User: The target is gamma-glutamylcyclotransferase from Methylovulum: MFMSEFLFVYGSLRADSGSPMAQMLAEVAVYQGHAVMSGRLYEVAGYPGAVESADPAETVHGELYRIVDPSVLLAILDQYEECSAEFAAPQEYIRKRLTVRLAGGSLLRAWCYVYQWEVEGLQRIVSGDYLGYR

The starting minibinder is: SPTEKEIRLQEARAELYEVLRTIDVERLRRIGERPDLSVNQRIIYMNAKEKLGRILDYVEKVEKEKGLEEALKEIERIRKMYGKLPQ

Modelled complex:
């Protein structure tokens, strides 16, 4: 039995971002729908950063993809998100698995690029939705 | 002729651009190859250029919405954030 792997995106990789990488993602992975993670969203400098939160009232909105070829896609995305070995530590984002919730209430474990640098002093996006914020 | 305000912003943006451009050059040097860049290395280069553009557009937005002094503060924050990267 194959175990599906999923990717949750909340920023430049979202479908309506205008990024060429977001367009590539939509072509090589299978869109599953809108999802949320438990977290807080911040404006960094024209791009967002999400951090995890234990507070269930705090959510980050995004899109879920099923990954067809995880070894290939995640290697490409790690370079795009500057998480691969050639980038100096501490890296701005770290790829983690976390729980996301689909609109129907389903819970899934998904890969996500979580912000790792300091968020103190950044503008919080209270809605948790970067596309609506822009 | 440009106002003093416009000159201060232009100078601050130019300094930020040079910091970010220097980081891009160092990333490419570490990859070590120019004529035969792999697809993945090209993605890193293109993302670095896209990110630079987003940062500069963000600073312009801050100036338009919150004024010159706030834009200057944001430029300094961003310079410090990236300027802490190890050599």
């Amino acid at each position: 039995m194959f175990m599906s792997e999923f990717l949750f995106v909340y920023g430049s990789l979202r479908a309506d971002s205008g990024s060429p990488m977001a367009q590539m993602l939509a072509e090589v992975a299978v869109y599953q729908g809108h999802a949320v993670m438990s977290g807080r969203l911040y404006e960094v400098a024209g791009y967002p950063g999400a951090v995890e939160s234990a507070d269930p009232a705090e959510t980050v909105h995004g899109e879920l993809y099923r990954i067809v070829d995880p070894s290939v896609l995640l290697a490409i995305l790690d370079q795009y998100e500057e998480c691969s070995a050639e980038f100096a530590a501490p890296q701005e984002y770290i790829r983690k698995r976390l729980t996301v919730r689909l609109a129907g209430g389903s819970l899934l474990r998904a890969w996500c690029y979580v912000y790792q640098w300091e968020v103190e002093g950044l503008q919080r996006i209270v809605s948790g939705d970067y596309l609506g914020y822009r | 002729s440009p106002t003093e305000k416009e000159i201060r912003l232009q100078e601050a943006r130019a300094e930020l651009y040079e910091v970010l451009r220097t980081i891009d050059v160092e990333r490419l040097r570490r990859i070590g190859e120019r004529p035969d860049l792999s697809v993945n290395q090209r993605i890193i280069y293109m993302n670095a250029k896209e990110k630079l553009g987003r940062i500069l557009d963000y600073v312009e937005k801050v100036e338009k919405e919150k004024g010159l002094e706030e834009a200057l503060k944001e430029i300094e924050r961003i310079r410090k954030m990236y300027g802490k990267l190890p050599q």

Expert: All structures and effects on binding here come from computational prediction, not measurement.

User: Is the binder stronger with Arg30 to Glu?

Expert: No, it is predicted to bind about as well. Arg30, in helix 2, only grazes target Glu86, and Glu makes no lasting contact, so the starting design stays.

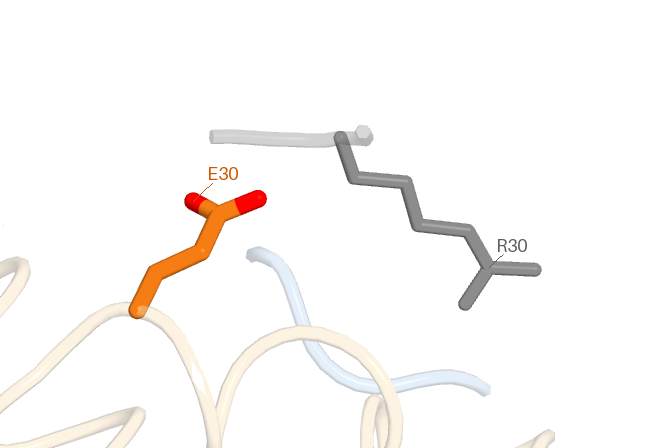
Arg30 to Glu, old side chain gray and new orange, with no target residue (otherwise blue) close enough to draw. Throughout, dashed lines are the polar contacts of just the one model drawn; only those that persist from model to model count as bonds in the text.

User: Should Ile44 to Asn, Glu50 to Tyr and Ile78 to Glu together bind worse?

Expert: Yes, far worse in the prediction, with no reliable placement on the target. Binder Ile44 originally rests against target Gln79, and Ile78 against target Ala45. Making both polar may spoil that fit, though the substitution at 50 could also contribute.

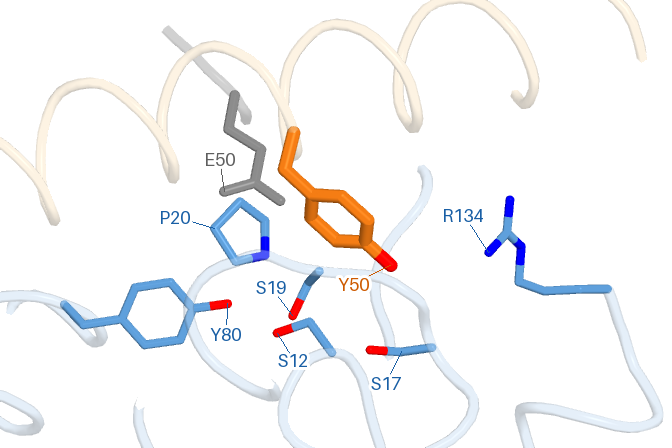
Glu50 to Tyr, with target Ser19, Pro20 and Tyr80.

User: Would Arg42 to Tyr be worth keeping?

Expert: Yes, predicted binding improves, making this the best design so far. Neither side chain at this helix 3 position steadily touches the target. Binder Ile43 gains contact with target Ile76, and Ile55 with target Ala45, so the benefit may be indirect.

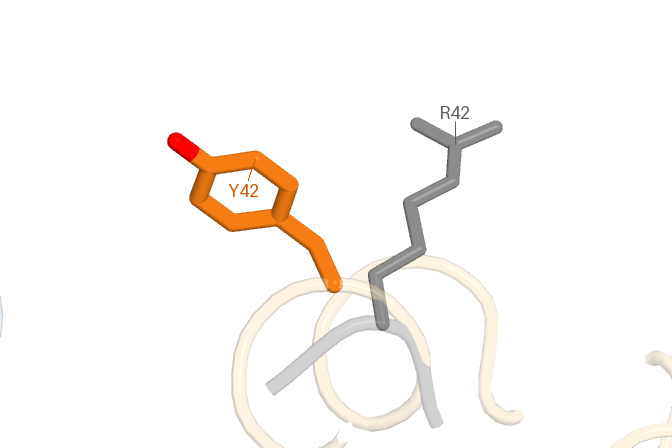
Arg42 to Tyr, with no target residue nearby.

User: Should I expect Gln10 to Asn to boost binding?

Expert: No, expect a decline, so Gln stays. Neither residue makes a steady target contact from helix 1, and the contacts do not explain the loss.

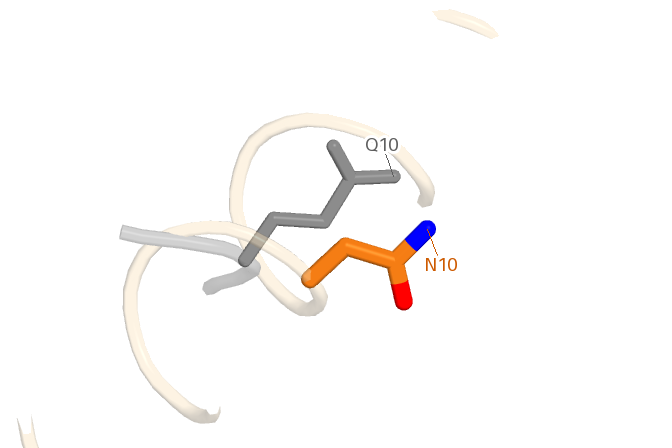
Gln10 to Asn, with no target residue nearby.

User: Is combining Ile43 to Tyr, Lys51 to Tyr and Tyr58 to Leu expected to enhance or reduce affinity?

Expert: It is expected to reduce it greatly, and no convincing complex emerges. In helix 3, Lys51 normally forms salt bridges with target Glu82 and Glu92, which Tyr cannot supply. The candidate also alters Ile43, against target Met21, Ile76 and Tyr80, and Tyr58, against target Glu43, Ala45 and Gly46, so the cause is not isolated.

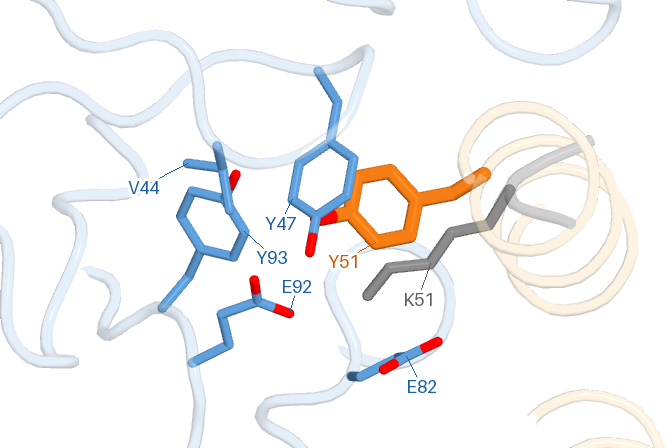
Lys51 to Tyr on the earlier pose, with target Tyr47, Glu82 and Glu92.

User: Do Met46 to Leu, Arg77 to Glu and Leu85 to Tyr make a stronger binder?

Expert: No, it is modelled as far weaker, with its placement uncertain. Beforehand, Met46 has no steady contact, Arg77 hydrogen-bonds to the backbone of target Val44, and Leu85 lies against target Trp117. Glu cannot donate that hydrogen bond, which is one possible cause.

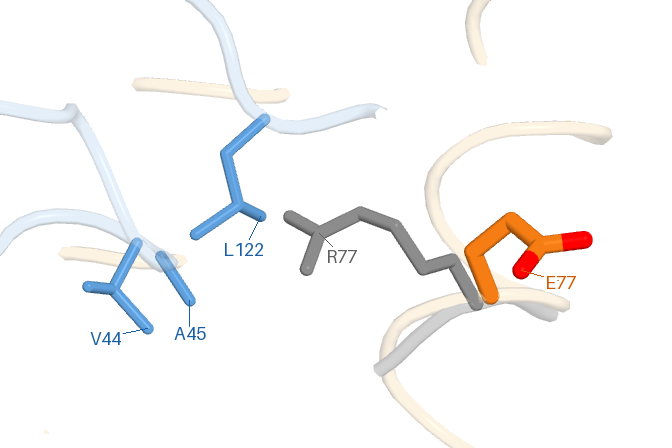
Arg77 to Glu on the earlier pose, with target Val44, Ala45 and Leu122.

User: Should Glu50 to Met, Tyr58 to Arg and Arg77 to Leu bind worse than the best design so far?

Expert: Yes, predicted binding is far worse. Met50 touches target Pro20 but gives up hydrogen bonds to target Ser19 and Tyr80, and Leu77 loses the bond to target Val44. Arg58 keeps the ring's neighbours and adds a bond to target Tyr133, apparently too little to compensate.

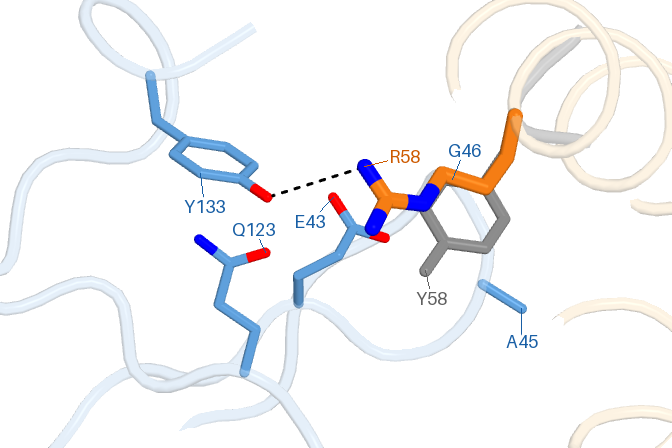
Tyr58 to Arg, with target Glu43, Ala45, Gly46 and Tyr133.

User: Would Ala12 to Leu, Ile23 to Gly and Arg27 to Lys be worth adopting?

Expert: Yes, modelled binding improves, and all three carry forward. None of the new residues steadily touches the target, and position 27 loses its salt bridge to target Glu82 and contact with Phe87. However, binder Leu9 now meets target Glu86 and Phe87, and Gln10 bonds to the backbone of target Glu86. Engaging helix 1 may outweigh the losses.

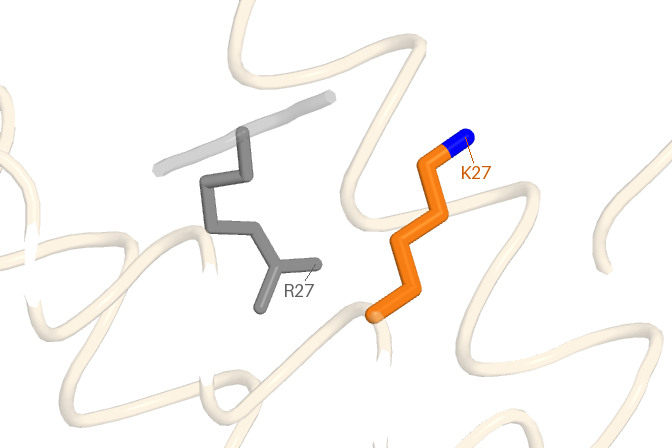
Arg27 to Lys, with the old binder overlaid on the new pose and no target residue nearby.

User: Should I expect a boost from Ile43 to Asn?

Expert: No, expect a steep decline. Ile43 nestles against target Gln79 and Tyr80, whereas Asn holds neither, and binder Asn40 loses its backbone hydrogen bond to target Gln79. A nonpolar side chain seems to seat this end of helix 3.

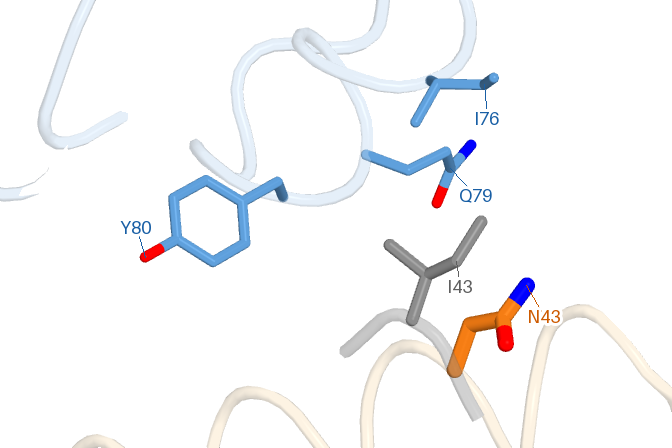
Ile43 to Asn, with target Ile76, Gln79 and Tyr80.

User: Would Gln10 to His, Ile44 to Lys and Arg77 to Tyr enhance or reduce affinity?

Expert: They are expected to reduce it sharply, leaving no dependable pose. Lys puts a charge where Ile44 fits against target Gln79, Glu82 and Phe87, while the other substitutions replace side chains bonded to the target backbone at Glu86 and Val44. Any could be responsible.

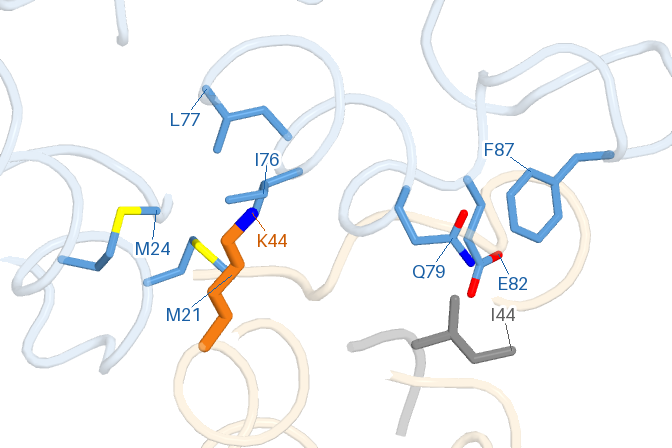
Ile44 to Lys on the earlier pose, with target Gln79, Glu82 and Phe87.

User: Is the candidate with Gln10 to Asn, Met46 to Leu and Pro86 to Val stronger?

Expert: Yes, it is predicted to be stronger and becomes the best design so far. Asn10 bonds to the target backbone at Ala88 as well as Glu86. Leu46 only brushes target Tyr80, and Val86 gives up proline's contact with target Ala88. Asn10 was unfavorable earlier, so it may help only once it can reach this loop, though its effect here is not isolated.

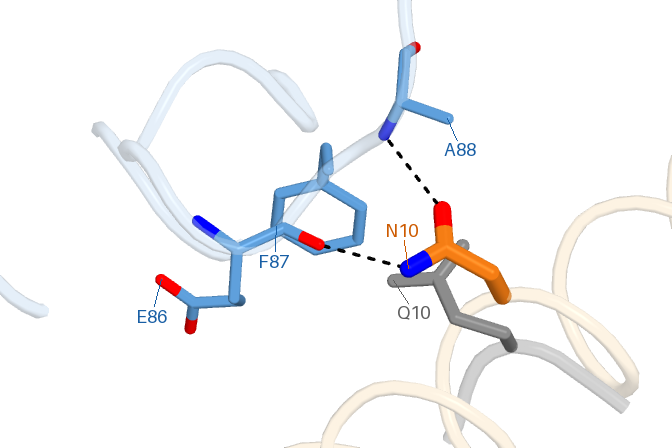
Gln10 to Asn, with target Glu86, Phe87 and Ala88.

User: Should Tyr17 to Phe bind worse?

Expert: No, the prediction is about the same, and Tyr stays. In helix 1, Phe loses the hydrogen bond and contact with target Glu82 but still leans on target Trp117, suggesting the hydroxyl is dispensable.

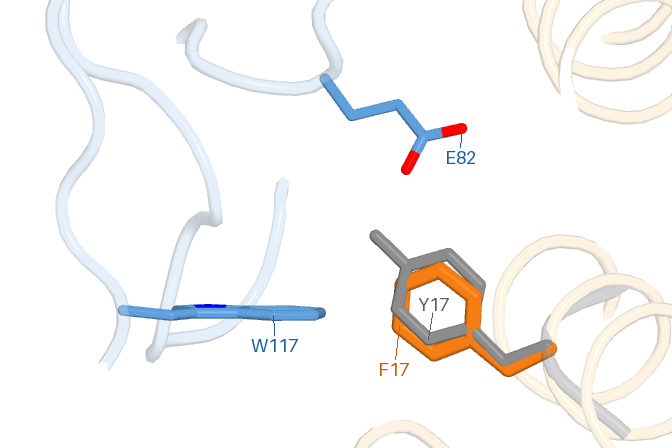
Tyr17 to Phe, with target Glu82 and Trp117.

User: Would Ile78 to Glu alone be worth keeping?

Expert: No, computed binding falls sharply. Both side chains reach from helix 4 to target Ala45, but alanine's methyl group offers a carboxylate no partner. The likely cost is burying a charge against a nonpolar surface.

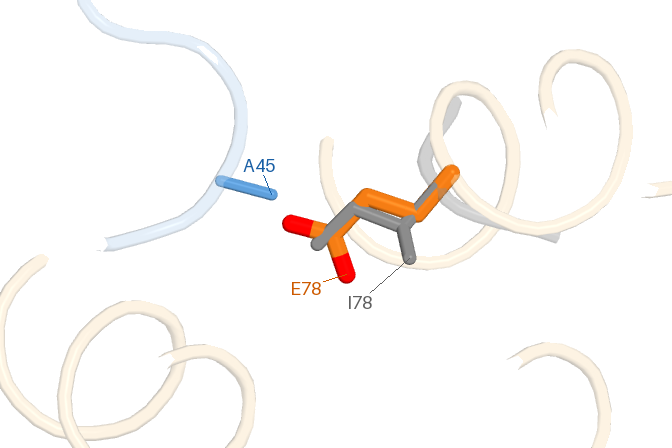
Ile78 to Glu, with target Ala45.

User: Should I expect Glu50 to Asp to boost binding?

Expert: No, expect little change, so Glu stays. It rests against target Ser19, while the shorter Asp only skims target Ser12, Ser19 and Tyr80. That contact appears to contribute little.

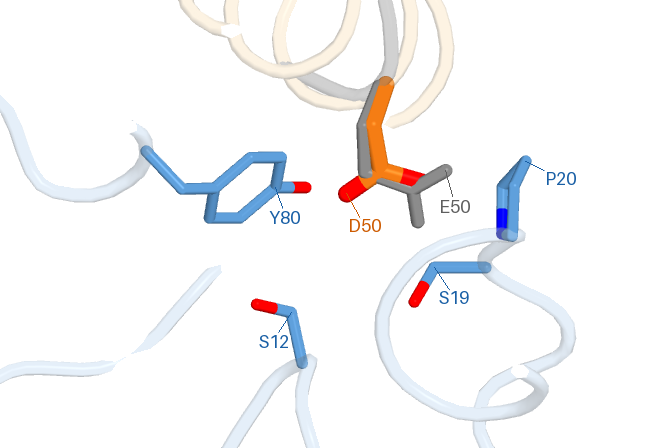
Glu50 to Asp, with target Ser12, Ser19 and Tyr80.

User: Are Ser1 to Gly, Lys5 to Glu and Arg30 to Glu together enhancing or reducing?

Expert: They are expected to be neither and are not kept. None of these positions holds a target contact before or after.

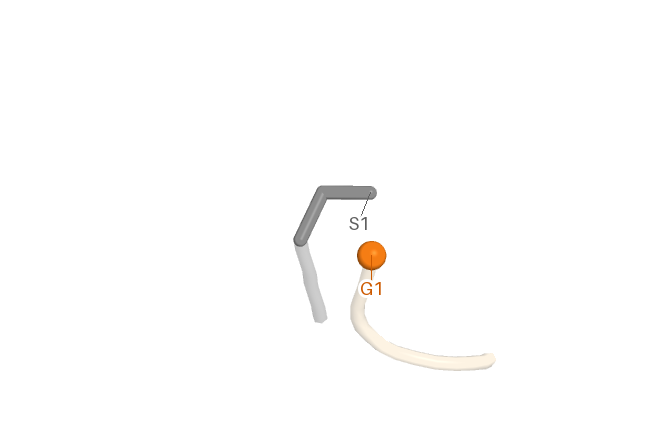
Ser1 to Gly, with no target residue nearby.

User: Do Leu9 to Met, Ile43 to Val and Ile44 to Leu strengthen binding?

Expert: No, the candidate is predicted to be weaker. Met9 loses target Glu86, Val43 loses target Gln79 and Tyr80, and Leu44 also loses target Gln79. All remain nonpolar, so size and shape probably matter too.

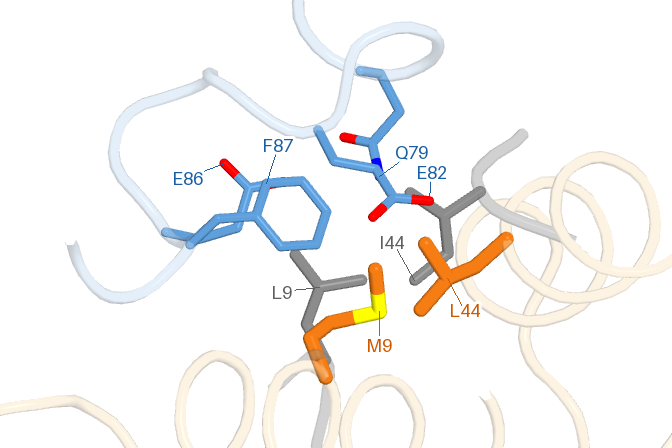
Ile44 to Leu and Leu9 to Met, with target Gln79, Glu82, Glu86 and Phe87.

User: Should Tyr82 to Arg bind worse than the best design so far?

Expert: Yes, it is modelled as worse. From helix 4, Tyr82 hydrogen-bonds to target Tyr47 and presses against target Trp117. Arg loses the bond and scarcely reaches the tryptophan, suggesting this site suits an aromatic ring with a polar tip.

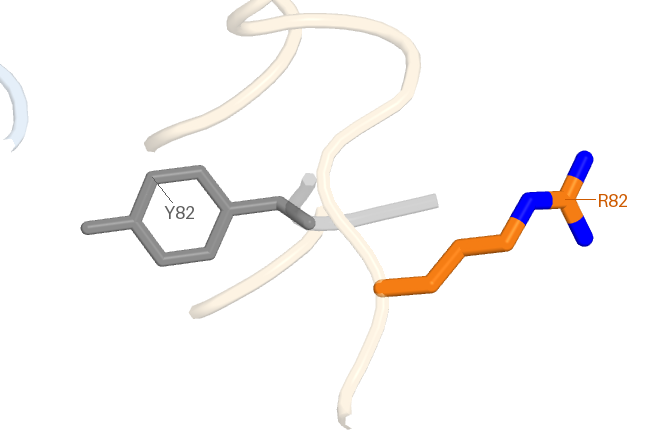
Tyr82 to Arg, with the old binder overlaid on the new pose and no target residue close enough to draw.

User: Would Glu50 to Asn, Ile55 to Leu and Tyr58 to Lys be worth adopting?

Expert: No, predicted binding declines greatly. Asn50 makes only glancing contacts, and Leu55 still meets target Ala45. Lys58 gains a salt bridge to target Glu43 but no longer covers target Ala45 and Gly46. Losing the ring is a plausible cause, though not an isolated one.

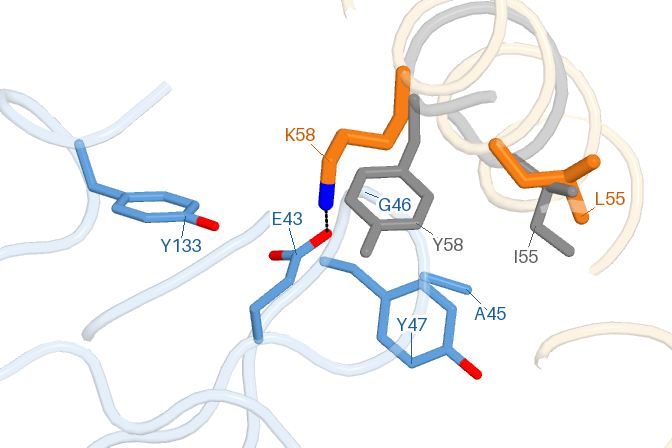
Tyr58 to Lys and Ile55 to Leu, with target Glu43, Ala45 and Gly46.

User: Which design is best overall?

Expert: It carries Gln10 to Asn, Ala12 to Leu, Ile23 to Gly, Arg27 to Lys, Arg42 to Tyr, Met46 to Leu and Pro86 to Val. It is predicted to bind far better than the start, with a confidently modelled interface.

Its sequence is: SPTEKEIRLNELRAELYEVLRTGDVEKLRRIGERPDLSVNQYIIYLNAKEKLGRILDYVEKVEKEKGLEEALKEIERIRKMYGKLVQ

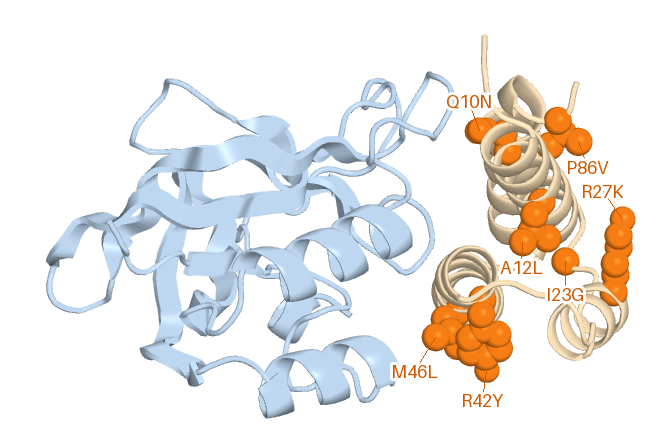
The final complex, target pale blue and binder pale orange, with substituted side chains as orange spheres.

User: What does this target want from a binder?

Expert: The predictions favor well-fitted nonpolar side chains, most clearly Ile43 against target Gln79 and Tyr80, and Ile78 against target Ala45. They also favor aromatic Tyr82 beside target Tyr47 and Trp117. Helix 1 contacts with the target loop from Glu86 to Ala88, through nonpolar Leu9 and an amide at 10, accompany predicted gains.

Combined substitutions suggest, less directly, keeping the binder's nonpolar Ile44 and Leu85, its Tyr58 ring, positive Lys51 facing target Glu92, and Arg77 bonding to the backbone of target Val44.

The binder tolerates Glu at 30, Asp at 50 and Phe at 17. The predictions argue against a small polar residue at 43, a negative charge at 78, Arg at 82, and treating similar nonpolar side chains as interchangeable.